# Minibinder edits against RNA polymerase subunit sigma-70

The target was RNA polymerase subunit sigma-70 from an unclassified Methylobacterium.

Target sequence: MQDQEHGSEGVDREDWLDRINRNDLRSAKPQAIAAACRRLNPERDVLLRGRLLDHLAKLATDHLAMRVDRRLPNEGRDAIGEVVGNMVASIIDPDAADGRGFEHSFINKLEHRLIDHVRRWRRETVVIEPQLSDEVTGHALERPDGYGLSPEDEAMAQDIVAGLPDNYRKAFLLRRAGFAYDAASRSESIAAMLGVTPKTAKAWVEKAHALIHQQLGIRR

Starting binder: MSKFLRFQILKKFPNKSPRELGEIILDINEEAFEKTSDPEKRKEIIKITEKQLEALAEYVKRLRKR

Computed backbone of the complex, before any changes:
Amino acid sequence: MQDQEHGSEGVDREDWLDRINRNDLRSAKPQAIAAACRRLNPERDVLLRGRLLDHLAKLATDHLAMRVDRRLPNEGRDAIGEVVGNMVASIIDPDAADGRGFEHSFINKLEHRLIDHVRRWRRETVVIEPQLSDEVTGHALERPDGYGLSPEDEAMAQDIVAGLPDNYRKAFLLRRAGFAYDAASRSESIAAMLGVTPKTAKAWVEKAHALIHQQLGIRR
Amino acid sequence: MSKFLRFQILKKFPNKSPRELGEIILDINEEAFEKTSDPEKRKEIIKITEKQLEALAEYVKRLRKR
């Protein structure tokens, strides 16, 4: 649906104002809206540009929410927010070389940005960014193995685990996650993951437990 | 619900066995652990490792149900 054939000055301000007044931005192609945002005068048309950008941001957010893998952090909302924010920045910055892509294929460019963001995030997962938790919807995780330790002793145990020799720490964490020392499947045991015998894996877990209890006794 | 967040390693290494994923989790986090002496950062790395291993254990459990 082409709305300007007047062909006057590259951007038809009055047509965009009329669409906004009629609440009719949904009928315009988003790439046309992006093109308008980049061509409107940033000082004279600040309110008009703002309305167009708000529409694009809402459209982009809704579209990405239908596409994003909800298993990503915060149900994908973190990734969506970053991609939408970067989209807005690219459209309003005349020096952003790739902002023109939103003028040509808005949805496709947006989806490629999401894919690239997720790929970059995955490559940087080892970076110390611990907020995998959605910070619990009011639930505190229970300690399942029942050491009999008080909450204070469990917190202190966490510090002690950080100080364990690497092999004992690894074995301990695997055991706490529920892996067996040995398994019918060769790829699913503590022994297989550590490259040791099941007897050694068990010994390492037992030594880790002993060191933790010894250190708890000293620090009390 | 948040268990999928712990499987981000699975997305990065889609063709790896559970053993290989376990090794990768341990190796990546050990490397990060060795690069810092800050006790609080070390504890954060351990929490991440723990959650990733829990997610791997759950993934393995689901594989066995197939």

All structures and binding effects described here were computed, and none was measured in a laboratory.

## Helices 1 and 2 and their surroundings

The S2E/R19Y/E30K/E44D mutant was predicted to bind far more weakly than the incumbent, the best design so far, which here was the starting binder. It could not be placed reliably on the target. In helix 2, R19 had hydrogen-bonded backbone to backbone with target S187, and E30 had formed a salt bridge with target R169. Lysine at position 30 would face like charges at target R169 and K170, a plausible cause. S2 and E44 had made no steady contact.

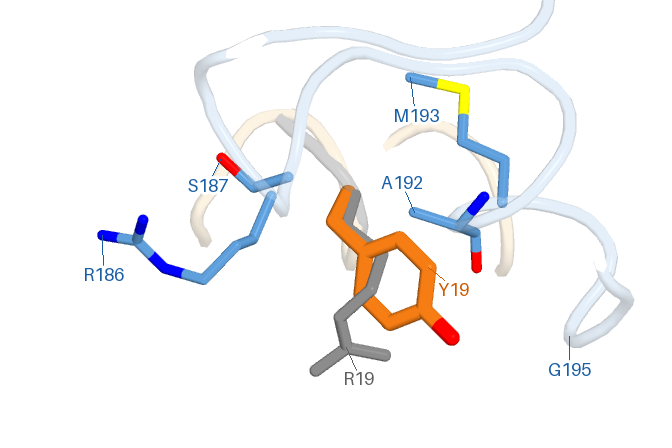
R19Y laid onto the earlier pose near target S187, A192 and M193, with the old side chain gray, the new one orange and target residues blue. These views use one predicted model apiece and draw its polar contacts as dashes; the text goes by what most predictions agree on, which may be fewer bonds.

L5P/K11I/K51V/L56Y fell far below the incumbent in the prediction, and no dependable pose emerged. Only L56, in helix 3, had held a steady contact, against target F179. Tyrosine may have crowded that site, or proline may have disrupted helix 1.

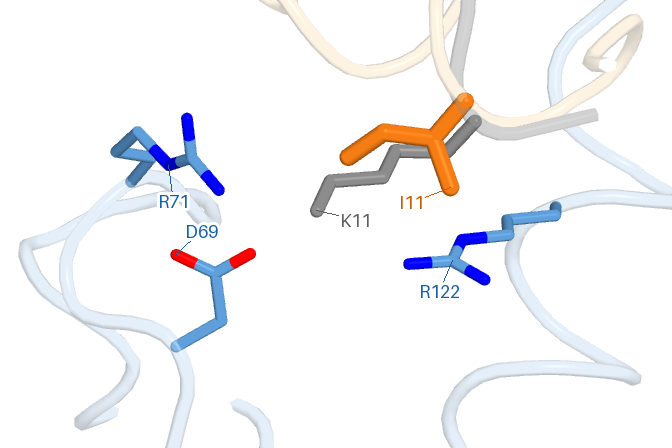
K11I laid onto the earlier pose near target D69, R71 and R122.

L5I/Q8Y brought essentially no change in predicted binding and was not kept. Position 5 made no steady contact with either side chain. Q8 had grazed target W121, and Y8 grazed target E135 in a different pose, suggesting that these helix 1 positions contributed little.

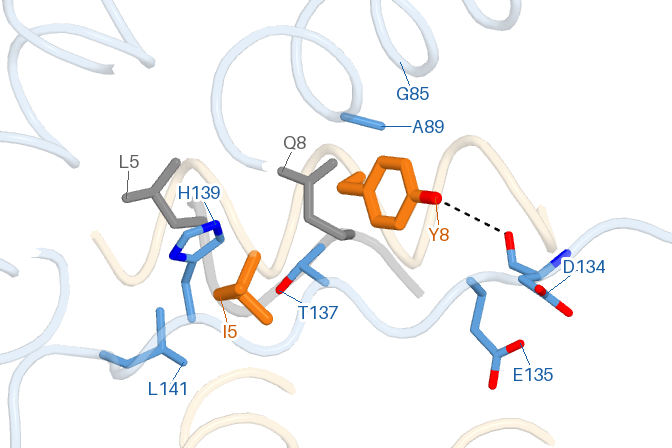
Q8Y and L5I, with the old binder laid onto the new pose, near target D134, E135 and T137.

## The charged contacts of helices 2 and 3

With E34K/K43R/A55G, the modelled hold on the target tightened, and this mutant became the incumbent. E34, in helix 2, had sat close to the like charge of target D166, whereas K34 formed a salt bridge with it. In the shifted pose, R43 of helix 3 preserved the salt bridge to target D159 and lay against target Q158. Position 55 still had no steady contact. Turning repulsion into attraction probably helped, although no edit was tested alone.

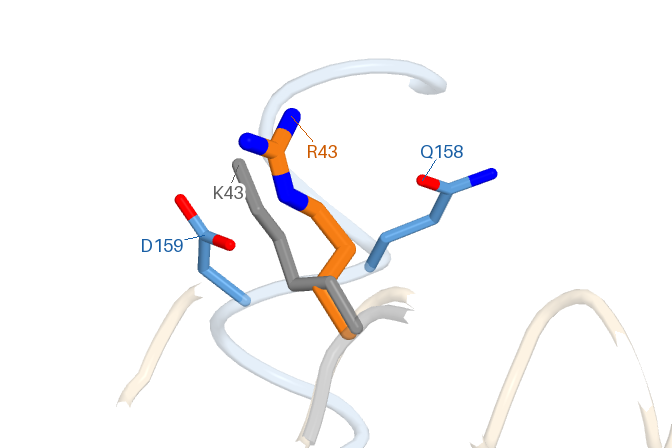
K43R, with the old binder laid onto the new pose, beside target Q158 and D159.

The R43F/E50K/R64M mutant was a far weaker predicted binder than the incumbent, and its placement was uncertain. The replaced residues had formed salt bridges with target D159, R176 and E188, respectively. None of the new side chains could reproduce those pairings, and K50 would probably be repelled by target R176.

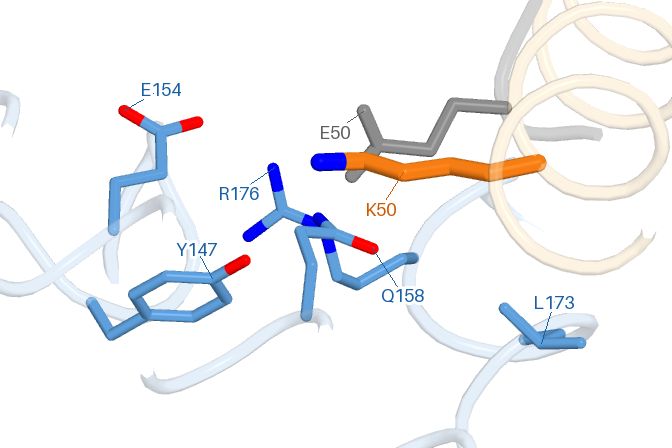
E50K near target Q158, L173 and R176.

Computed binding of S17L/T36W/E50A was also far weaker than the incumbent's, without a reliable pose. The loop residues had done little: S17 brushed target S187, and T36 had no steady partner. E50 had both rested on target L173 and paired with target R176. Alanine offers neither charge nor much packing surface, which may explain the loss, although the bulky loop edits could have contributed.

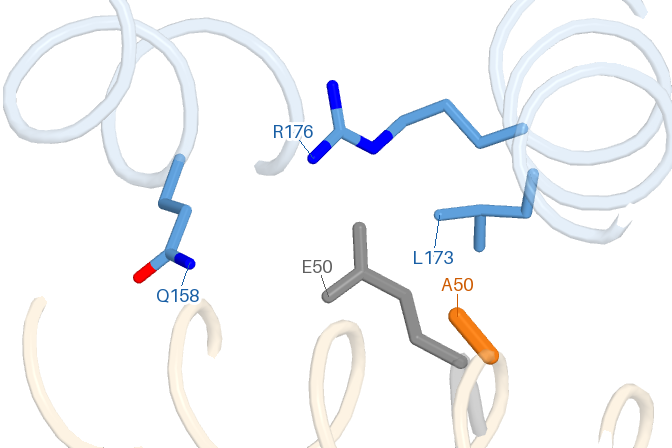
E50A laid onto the earlier pose near target Q158, L173 and R176.

K34M/R43K underperformed the incumbent in the prediction. Neutral M34 gave up the salt bridge to target D166 and found no other steady contact. K43 still paired with target D159 in the shifted pose, so position 34 seemed the likelier source of the decline.

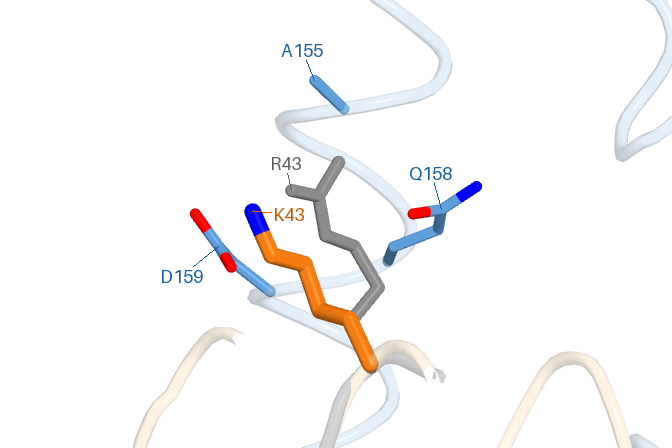
R43K, with the old binder laid onto the new pose, beside target A155, Q158 and D159.

## The binding face of helix 3

K47R/A57M was a predicted improvement and became the incumbent. K47 had only skimmed target Q158, whereas R47 lay against it and formed a hydrogen bond, a role suited to arginine's reach and multiple donors. A57 had contacted target F179, and the longer, nonpolar M57 also reached target G178. The pose shifted, and either added contact could have produced the gain.

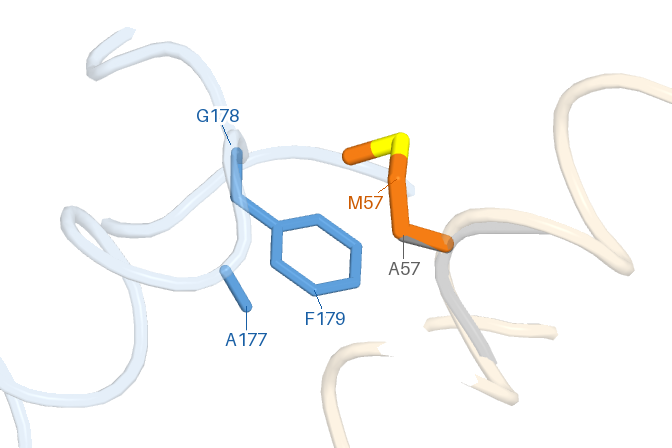
A57M, with the old binder laid onto the new pose, beside target A177, G178 and F179.

With R43W/I46L/E50N/R62Q, the computed hold loosened greatly. W43 hydrogen-bonded to target D159 but could not form a salt bridge. L46 retained target V161 and gained A162, but lost the contacts I46 had made with target R169 and L173. N50 neither paired with target R176 nor packed against target L173, and position 62 still had no steady partner. As the pose moved, R47 also lost its hydrogen bond to target Q158. The weakening therefore appeared to be spread along the helix.

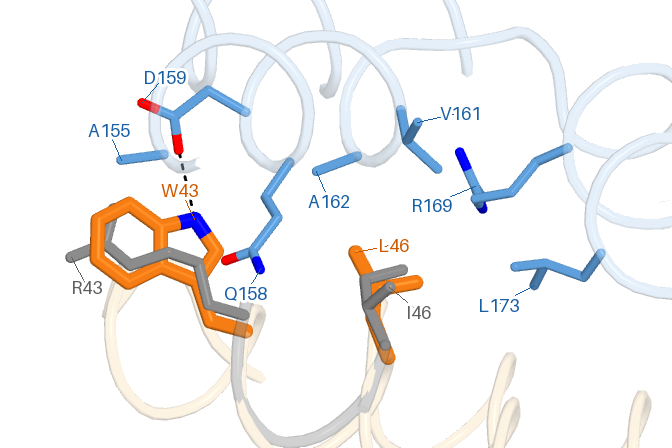
I46L and R43W, with the old binder laid onto the new pose, near target D159, V161, R169 and L173.

## Helix 2 and the middle of helix 3

The L5T/R19K/E23D/L26M mutant was predicted to bind far more weakly than the incumbent. In a shifted pose, K19 still touched target S187 but lacked R19's backbone hydrogen bond and its contacts with target A192 and M193. The shorter D23 hardly reached target M193, against which E23 had packed. M26 kept target K170 but lost target L174, and T5 made no steady contact. Thinner packing along helix 2 was a plausible cause, though no single edit could be blamed.

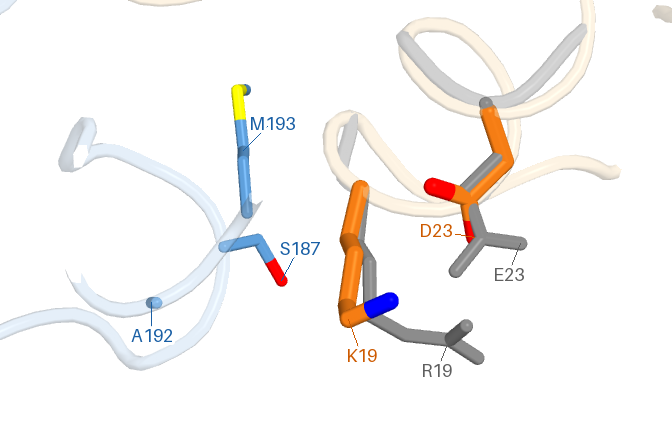
R19K and E23D, with the old binder laid onto the new pose, near target S187, A192 and M193.

E30K/R42M/R43P/E54D fell far short of the incumbent in modelled binding and yielded no trustworthy pose. The edits removed the partners in the salt bridges to target R169 and D159, and proline probably distorted helix 3. R42 had only brushed target A162, while E54 had rested on target A177.

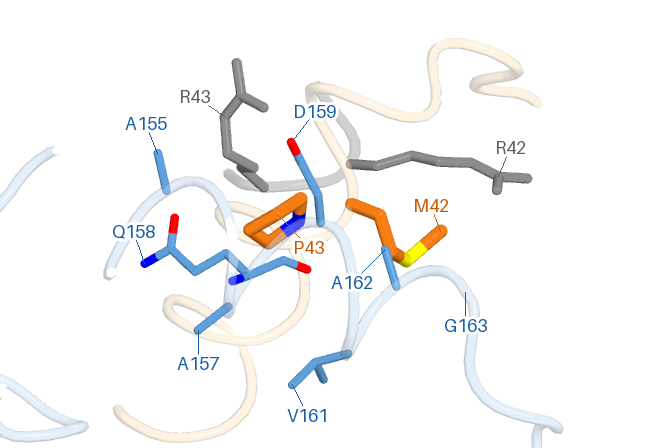
R43P and R42M laid onto the earlier pose near target Q158, D159 and A162.

R19T/F33L/E50L/K51E improved on the incumbent in the prediction and replaced it. L50 exchanged the salt bridge to target R176 and the contact with target L173 for packing against target R176 and A177. Leucine may suit the nonpolar stem of that arginine and the neighbouring alanine. L33 preserved the contacts of F33 with target A162 and R169, while E51 lost faint contacts with target I128 and P130.

In the shifted pose, binder R42 gained a hydrogen bond to the backbone of target A162, and binder P18 left target E188. T19 only grazed target R186, S187 and M193. The source of the gain was unresolved, but neither R19's contacts nor E50's salt bridge was indispensable here.

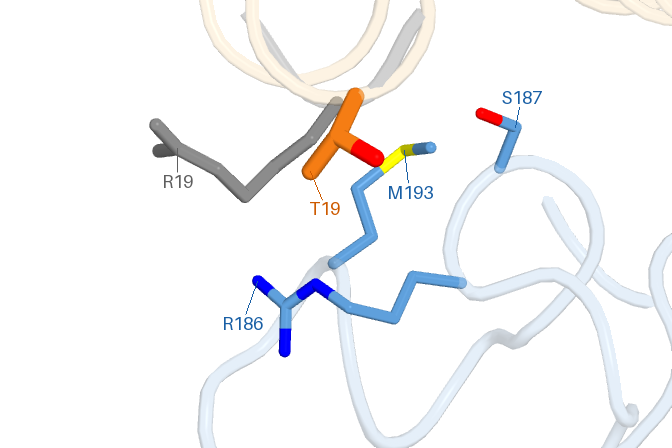
R19T, with the old binder laid onto the new pose, near target R186, S187 and M193.

## Helix 3 from target D159 to F179

With K35E/R43K/L53M, the predicted hold loosened sharply. Position 35 had no steady contact before or after. In the shifted pose, K43 still touched target Q158 and D159, but the salt bridge and the contact with target A155 were gone. M53 reached only target L174, whereas L53 had also covered L173. Because lysine had sustained this salt bridge in earlier designs, its loss probably depended on the accompanying changes.

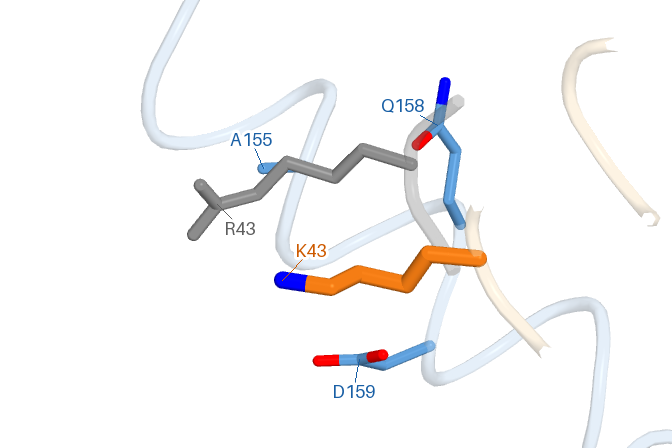
R43K beside target A155, Q158 and D159.

The S37M/R43E/E54D mutant was a much weaker predicted binder than the incumbent. E43 put a negative charge beside target D159, probably replacing attraction with repulsion. The shorter D54 scarcely reached target A177, and M37 lost a marginal loop contact with target L47. As the pose shifted, binder R47 left target Q158 and binder L50 left target A177. New packing of binder I46 and L50 on target L173, and of binder P18 on target E188, evidently did not compensate.

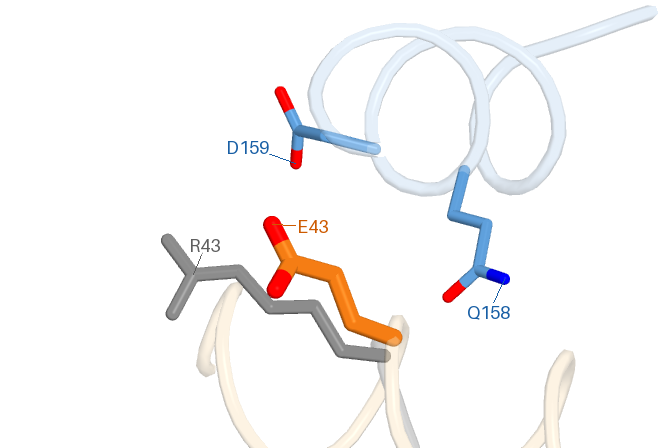
R43E, with the old binder laid onto the new pose, beside target Q158 and D159.

Computed binding of R42Q/L53R/E54L/M57I was far weaker than the incumbent's, and no reliable pose was found. R42 had hydrogen-bonded to the backbone of target A162, E54 had rested on target A177, and M57 on target F179 and E188. L53 had covered target L173 and L174, where a charged arginine would probably fit poorly, though any of the edits could have contributed.

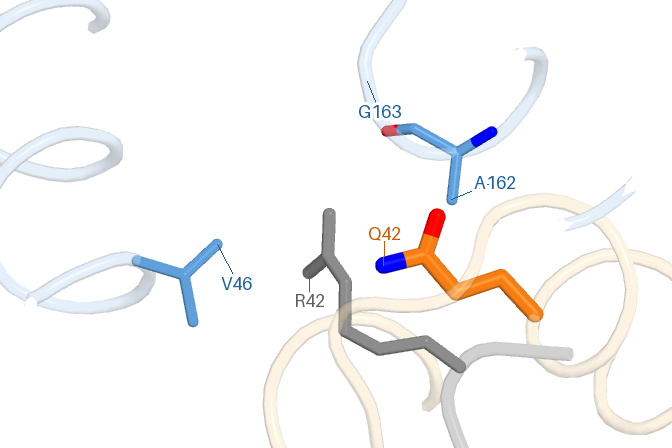
R42Q laid onto the earlier pose near target V46, A162 and G163.

## The resulting interface

The best design carried R19T/F33L/E34K/K43R/K47R/E50L/K51E/A55G/A57M. It was predicted to bind far better than the starting binder, with a confidently modelled interface.

Final binder: MSKFLRFQILKKFPNKSPTELGEIILDINEEALKKTSDPEKRREIIRITLEQLEGLMEYVKRLRKR

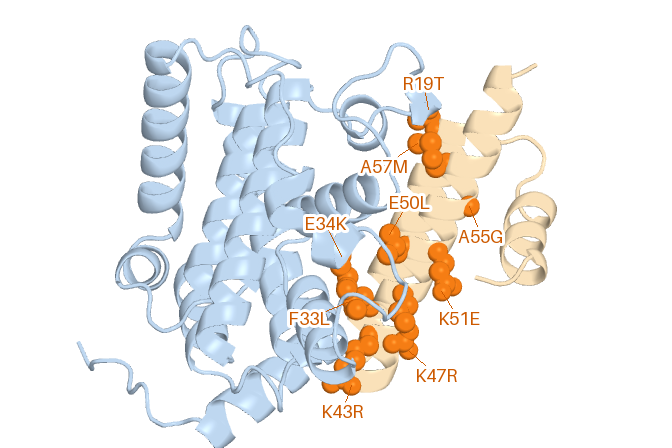
The whole final complex, with the target pale blue, the binder pale orange and side chains that differ from the start as orange spheres.

The predictions favored a nonpolar centre on helices 2 and 3. Binder L26, T49 and L53 covered target L173 and L174, while L33 and I46 met target A162. Binder L50 lay on target R176 and A177, and L56 and M57 on target F179. Around this centre, they favored complementary charges: binder K34, R43 and R64 opposite target D166, D159 and E188, and binder E30 opposite target R169. Arginines at binder positions 42 and 47 added hydrogen bonds to the target's A162 backbone and to its Q158.

The predictions disfavored mutants with lysine at binder position 30 or 50, an acidic or uncharged residue at 43, a charge at 53, proline within a helix, or methionine in place of L26 or L53. Because every edit was tested in combination, these preferences remain inferences.